Reading side-chain substitutions in a minibinder for dihydroneopterin aldolase

The target is 7,8-dihydroneopterin aldolase from Prevotellaceae: MQLQQSFIHLKDIHLKGYHGVLPQEKIVGNDYIINISIAIDLSKAIESDNLNDTISYAEVFDIVQNTMQIKCDLIEKVAGNIAKELFKAFENINELKISITKQNPPMGADCSGASVELHLINDKMQEESI

The starting design is a minibinder of 85 residues: GEEERLKRVAEAYLAREGITAMQFMERHVVGGEADLDALTDEQILAMLGIFIDYGEQNSEYHRRRTSEEVVPELLAVLAEKRRRQ

A model of the two together, with the target as the first chain:
């Protein structure tokens, strides 16, 4: 058998955060839903059963949780910070897809959520190819 | 009730100072933190009314978190400051 593609997903991470441009948001807080897809070569892990050949879901969650504790004005910045920390912690990640949704945003209208989605590639791989 | 009174107190304070609720909050919440010890009793009451209004103008989620967490904290700070006087 040949592994063509492999991904690790963390689905619907629910965390409280204090991000936003409104001073009240930074005090009251909001609920967030975070989705992460990690493109990574799992060819060794599916054969070896060795944690060193993959990425720990728990370590990814810890990075997300810690990053969410740092107050930002923009959820775009939060998503960027999560991505940077993940690429820094796990050099074997090929691509990241990160979605962060602020539930019930305080915009004076009834809105279920405001979301940003980033699709990112590992810069080290691109720079070396040229 | 008490919430409506606090909103009216905040409105009166802001009008007298010639500033908006946003200007007041930006002045007193720096880096996402409020220095409540530096506020006068009147400013704490105004902040209470501003948070109540924020909760009511947005979702039930914001109304609940404001009434269950933020308002009790500010009232506790006010009570402690009065004990020290």
């Amino acid at each position: 058998m040949q592994l063509q593609q492999s991904f690790i997903h963390l689905k619907d991470i629910h965390l409280k955060g204090y991000h936003g441009v409104l001073p009240q948001e930074k005090i009251v807080g909001n609920d967030y839903i975070i989705n992460i897809s990690i493109a990574i070569d799992l060819s060794k892990a599916i054969e070896s059963d060795n944690l060193n050949d993959t990425i720990s879901y728990a370590e990814v969650f810890d990075i997300v949780q810690n990053t969410m504790q740092i107050k930002c004005d923009l959820i775009e910045k939060v998503a960027g910070n999560i991505a940077k920390e993940l690429f820094k912690a796990f050099e074997n990640i090929n691509e990241l897809k990160i979605s962060i949704t602020k539930q019930n945003p305080p915009m004076g209208a009834d809105c279920s959520g405001a979301s940003v989605e980033l699709h990112l590639i590992n810069d080290k791989m691109q720079e070396e190819s040229i | 009730g008490e919430e409506e009174r606090l909103k009216r107190v905040a409105e009166a304070y802001l009008a007298r100072e010639g500033i908006t609720a946003m200007q007041f909050m930006e002045r007193h919440v720096v880096g996402g933190e409020a220095d409540l010890d530096a506020l006068t009793d009147e400013q704490i009451l105004a902040m209470l009314g501003i948070f109540i209004d924020y909760g009511e103008q947005n979702s039930e989620y914001h109304r609940r978190r404001t009434s269950e967490e933020v308002v009790p904290e500010l009232l506790a700070v006010l009570a402690e400051k009065r004990r020290r006087q």

The site centres on a short target helix that presents Pro23, Gln24, Ile27 and Val28, a largely nonpolar patch. Around it lie the target's strand residues Lys16, Asn30 and Asp31, a loop from Asn104 to Gly108, and Lys71 in another loop. Every structure here is computed, and every verdict on binding is a prediction from the modelled interface, not a measurement.

The first mutant changes phenylalanine 51 to histidine in binder helix 3, where the phenyl ring rests against the target's Gln24, Ile27 and Val28. Could this give the binder a tighter predicted hold?

Result: No, a far looser one. The mutant has no reliable placement on the target, probably because a polar ring suits Ile27 and Val28 poorly.

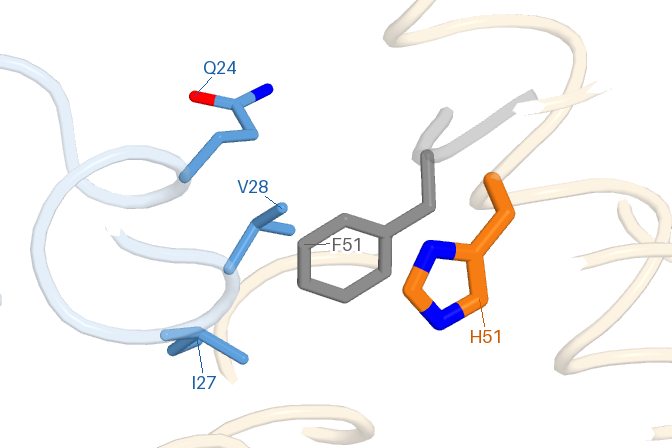
Phenylalanine 51 (gray) to histidine (orange), with target residues Gln24, Ile27 and Val28 in blue. Dashes in these pictures mark polar contacts in a single prediction; a bond that most other predictions lack is treated as absent in the text.

In binder helix 4, His62 hydrogen-bonds to the target's Asn30 and lies against Asn104 and Pro106. Would changing histidine 62 to glutamate make predicted binding better or worse?

Result: Far worse than the starting design. The binder's position becomes uncertain. A carboxylate may be costly to bury here and a poor replacement for the ring.

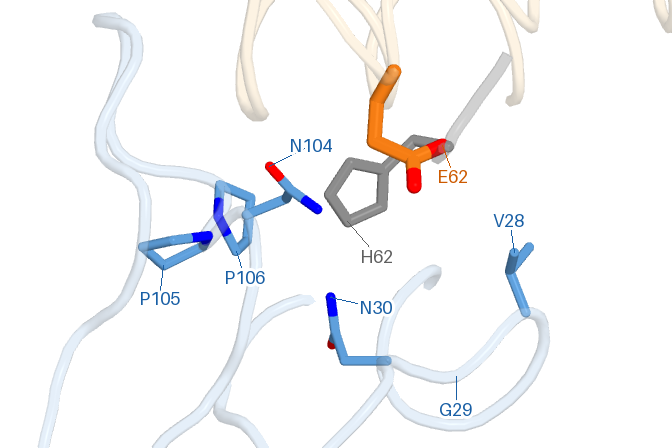
Histidine 62 to glutamate, with target residues including Asn30, Asn104 and Pro106.

The binder's loop residue Asn58 touches the target's Pro106 and hydrogen-bonds to the backbone of Met107 and Gly108. Can changing asparagine 58 to glutamine be regarded as beneficial?

Result: No, it is predicted to be detrimental. No dependable complex emerges. Glutamine keeps the amide, but its extra carbon may carry that group past its backbone partners.

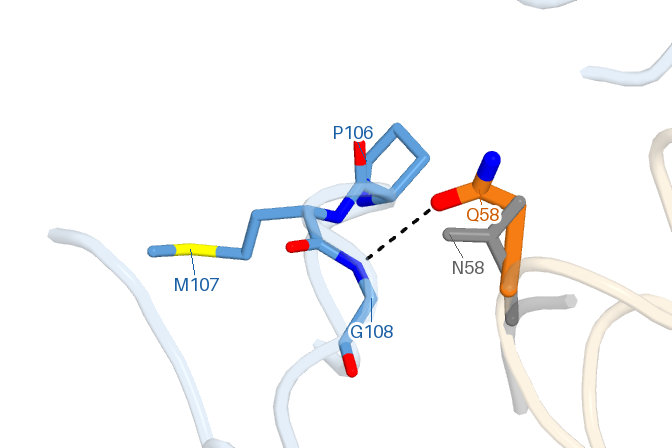
Asparagine 58 to glutamine, beside the target's Pro106, Met107 and Gly108.

Another substitution, asparagine 58 to phenylalanine, offers the same target loop a ring in place of the amide. Does it make this a weaker binder in the model?

Result: Yes, predicted binding is weaker, and the bound arrangement is again unclear. Phenylalanine cannot form the amide's hydrogen bonds, so the two mutants together suggest that both length and polarity matter.

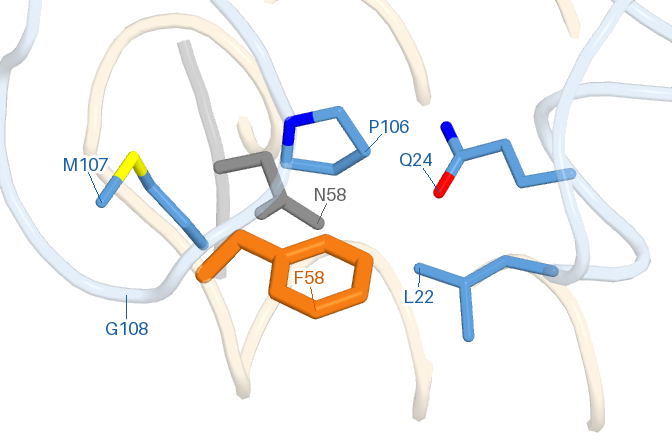
Asparagine 58 to phenylalanine, with the target's Leu22, Gln24 and Pro106 to Gly108.

Val29, in a binder loop, leans on the target's Pro23 and Ile27. Could changing valine 29 to methionine tighten the modelled hold?

Result: No, the predicted hold stays similar, and valine is kept. Methionine meets the same two residues, so its extra length apparently adds little.

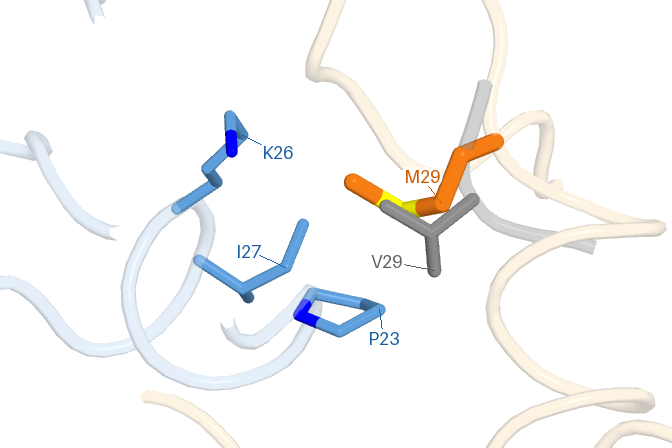
Valine 29 to methionine, near the target's Pro23, Lys26 and Ile27.

Gln57, in binder helix 3, only grazes the target's Gly108. Would a mutant changing glutamine 57 to methionine be expected to bind better or worse?

Result: Worse than the starting design, with no trustworthy placement. So faint an original contact does not explain the loss.

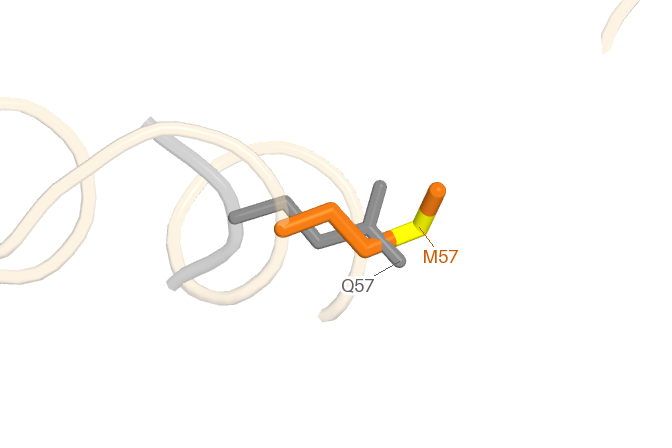
Glutamine 57 to methionine, with no target residue close enough to be drawn.

Tyr61, in binder helix 4, lies against the target's Asn30 and Asp31 and hydrogen-bonds to both the side chain and backbone of Asp31. Can changing tyrosine 61 to tryptophan be counted as beneficial?

Result: Yes, the predicted benefit is large, and this becomes the best design so far. Trp61 gives up those hydrogen bonds but spreads across the target's Lys16, Gly29, Asn30 and Asp31. Nearby, binder Ser59 gains contact with target Asn104 and binder Arg65 with target Val28, while binder His62 loses its packing against Asn104 and Pro106. The broader coverage of the indole ring probably outweighs what is lost.

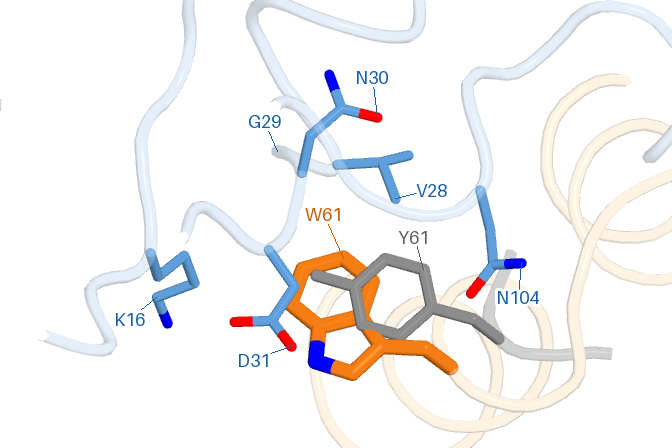
Tyrosine 61 to tryptophan, with the target's Lys16, Val28 to Asp31, and Asn104.

With Trp61 carried forward, the next mutant changes methionine 25 to asparagine in binder helix 2, where methionine covers the target's Pro23 and Gln24. Does this weaken predicted binding?

Result: Yes, greatly. The model cannot place the binder with confidence. A short polar amide is likely a poor substitute for a flexible nonpolar chain against a proline ring.

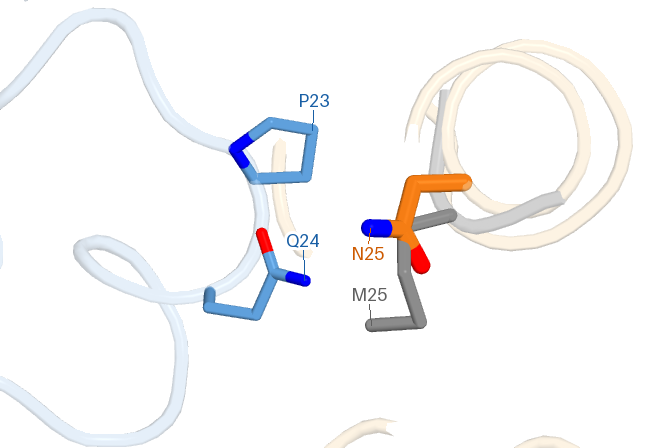
Methionine 25 to asparagine, beside the target's Pro23 and Gln24.

In the best design so far, the binder's neighbouring Glu26 also rests on target Pro23. Could changing glutamate 26 to aspartate give a tighter computed hold?

Result: No, the predicted hold is far looser. Asp26 scarcely reaches Pro23, although binder His62 regains contact with target Asn104. Since the charge is unchanged, the shorter reach is the likely cause.

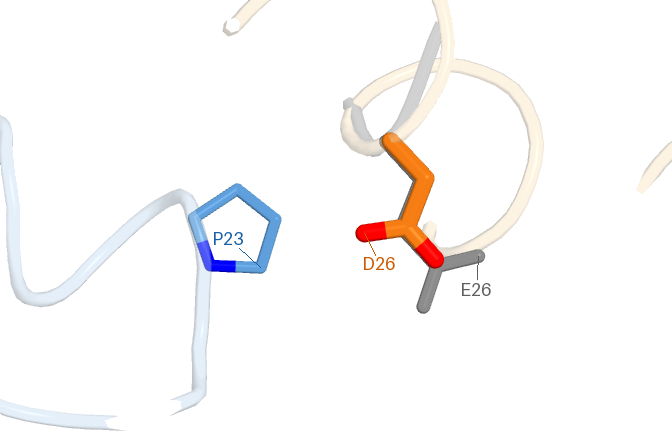
Glutamate 26 to aspartate, beside the target's Pro23.

The binder's loop residue Glu33 forms a salt bridge with the target's Lys71. Would changing glutamate 33 to glutamine make predicted binding better or worse?

Result: Far worse than the best design so far. Gln33 only brushes Lys71, and a new hydrogen bond from binder Trp61 to target Asp31 does not compensate. Glutamine is nearly the same size as glutamate, which points to the negative charge as the useful feature.

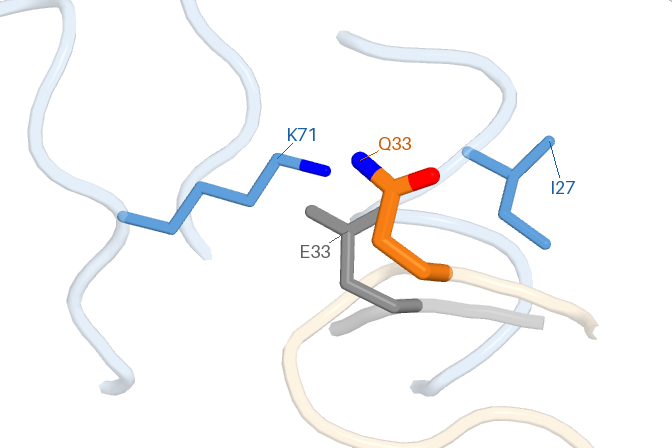
Glutamate 33 to glutamine, with the target's Ile27 and Lys71.

Changing phenylalanine 51 to aspartate removes the binder ring that covers the target's Gln24, Ile27 and Val28. Can this be regarded as beneficial?

Result: No, it is predicted to be strongly detrimental, and no convincing complex forms in the model. As with histidine, the likely trouble is a water-seeking group facing nonpolar side chains.

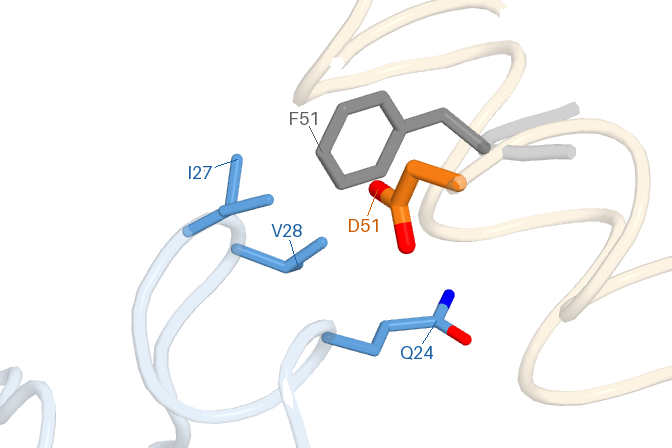
Phenylalanine 51 to aspartate, facing the target's Gln24, Ile27 and Val28.

The binder's Gln57 has no consistent contact with the target in the best design so far. Does changing glutamine 57 to tyrosine weaken modelled binding?

Result: Yes, predicted binding is far weaker, and the binder's placement is unresolved. Direct contacts again offer no explanation, so a residue without a clear partner is not necessarily free to change.

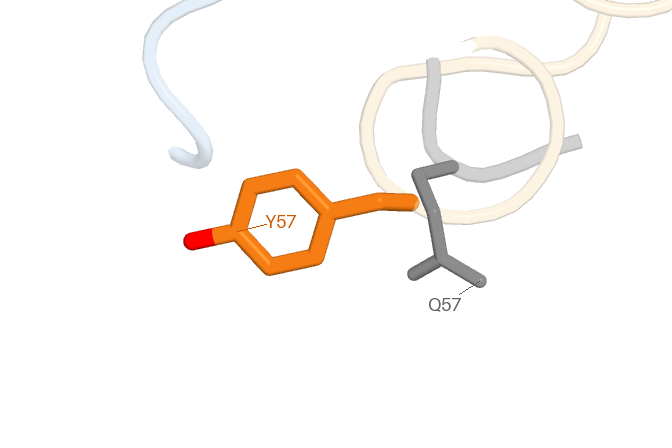
Glutamine 57 to tyrosine, with no target residue near enough to show.

Changing glutamate 33 to tyrosine replaces the binder's salt-bridge partner for target Lys71 with a neutral ring. Could this tighten the predicted hold?

Result: No, it loosens it. Tyr33 makes only glancing contact with the target's Ile27 and Lys71, while binder His62 picks up target Asn104. The setback is smaller than with glutamine, but both are consistent with a need for the charge.

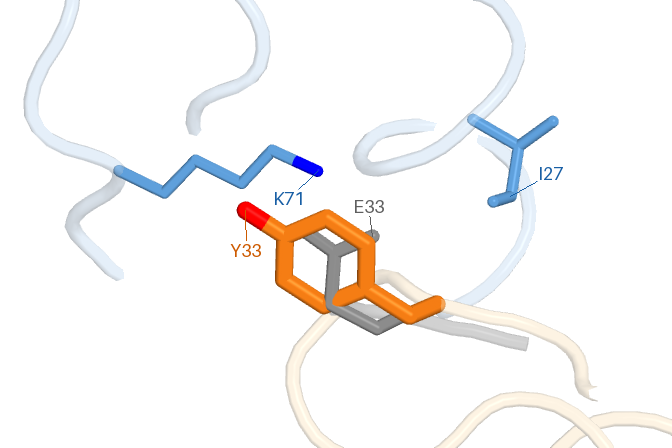
Glutamate 33 to tyrosine, with the target's Ile27 and Lys71.

Thr66, in binder helix 4, just skims the target's Val28. Would a mutant changing threonine 66 to valine be expected to bind better or worse?

Result: Better, and Val66 joins Trp61 in the best design so far. Valine now sits against Val28. It keeps threonine's branched shape but has a methyl in place of the hydroxyl, which probably suits this nonpolar neighbour.

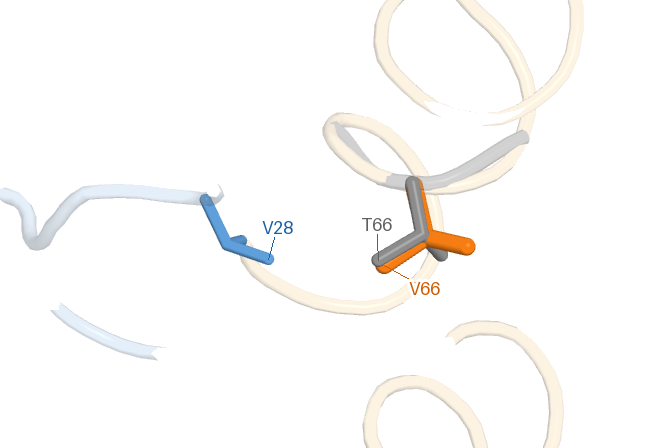
Threonine 66 to valine, beside the target's Val28.

The binder's Phe51 still spans the target's Gln24, Ile27 and Val28. Can changing phenylalanine 51 to leucine be considered beneficial?

Result: Yes, it is predicted to be beneficial, and Leu51 is carried forward. Leucine keeps only the contact with Gln24. Binder Val70 loses its packing against target Val28, while binder Glu69 recovers the salt bridge to target Lys16 seen in the starting design. The contacts do not fully explain the gain, but a smaller side chain that remains nonpolar may let the binder settle more comfortably.

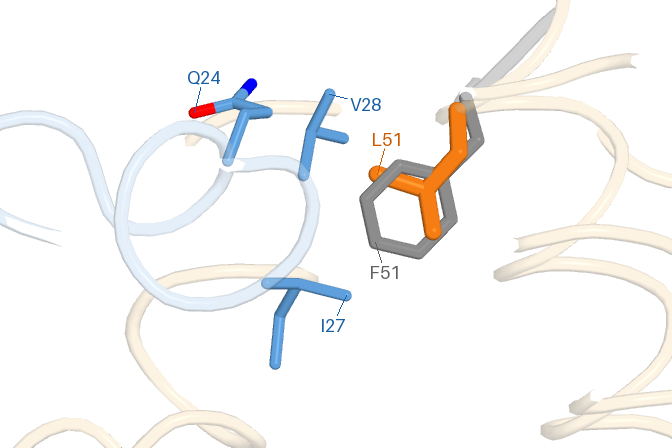
Phenylalanine 51 to leucine, facing the target's Gln24, Ile27 and Val28.

Back in binder helix 2, Glu26 continues to lie against the target's Pro23. Does changing glutamate 26 to tyrosine make this a weaker binder in the model?

Result: Yes, predicted binding is far weaker. The complex is too uncertain to assign new contacts. A bulky, rigid ring may not fit where a slender chain does.

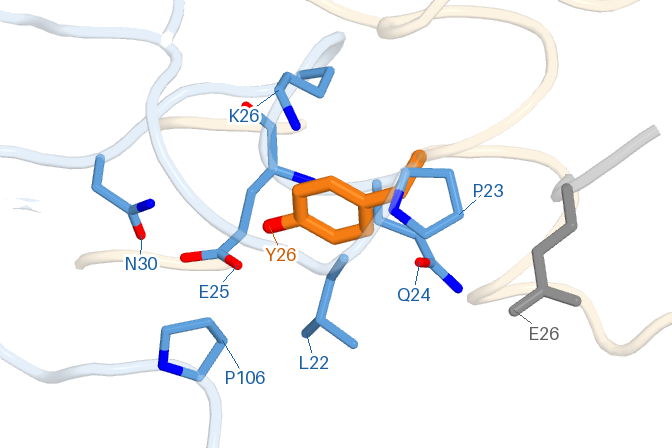
Glutamate 26 to tyrosine, laid onto the earlier design's pose, with the target's Leu22 to Lys26, Asn30 and Pro106.

Changing glutamate 26 to arginine reverses the charge of that same binder side chain beside target Pro23. Could it give a tighter predicted hold?

Result: No, the predicted hold stays similar, and glutamate is kept. Arg26 still lies against Pro23 and adds a hydrogen bond to the backbone of target Val21. Taken with aspartate and tyrosine, this suggests that a long, flexible chain matters more here than the sign of its charge.

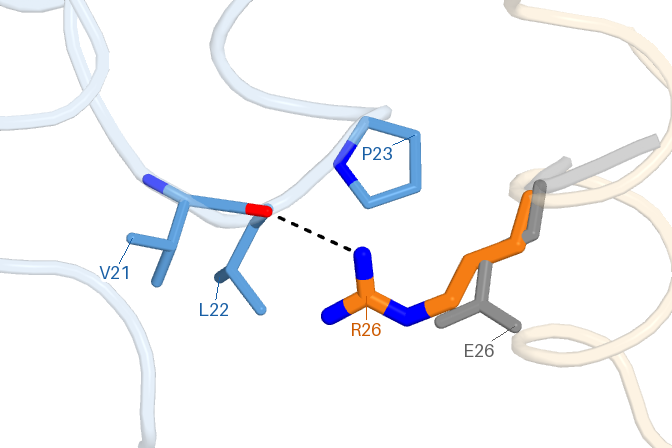
Glutamate 26 to arginine, with the target's Val21, Leu22 and Pro23.

The best design overall combines tyrosine 61 to tryptophan, threonine 66 to valine and phenylalanine 51 to leucine. It is predicted to bind far better than the starting design, and its interface is modelled with confidence.

Its sequence is: GEEERLKRVAEAYLAREGITAMQFMERHVVGGEADLDALTDEQILAMLGILIDYGEQNSEWHRRRVSEEVVPELLAVLAEKRRRQ

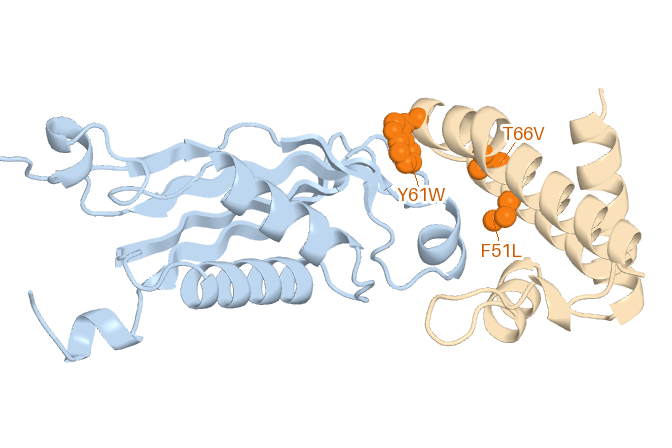
The whole final complex, with the target pale blue, the binder pale orange and the side chains that differ from the start as orange spheres.

Against this target, the predictions favor nonpolar cover for the helix from Pro23 to Val28. The binder supplies it with Met25, valine or methionine at 29, leucine in preference to phenylalanine at 51, and valine in preference to threonine at 66. Its Met22 and Tyr54 also touch this helix, though neither is varied. The largest predicted gain comes from the broad ring of Trp61 across the target's Lys16 and Gly29 to Asp31.

Around that patch, the predictions favor specific partners on the binder: a negative Glu33 for target Lys71, His62 for target Asn30, a compact Asn58 beside target Pro106, and a long, flexible glutamate or arginine at 26 against target Pro23. They argue against polar or charged replacements at binder positions 25 and 51, a neutral residue at 33, glutamate at 62, larger side chains at 58, short or aromatic ones at 26, and methionine or tyrosine in place of Gln57.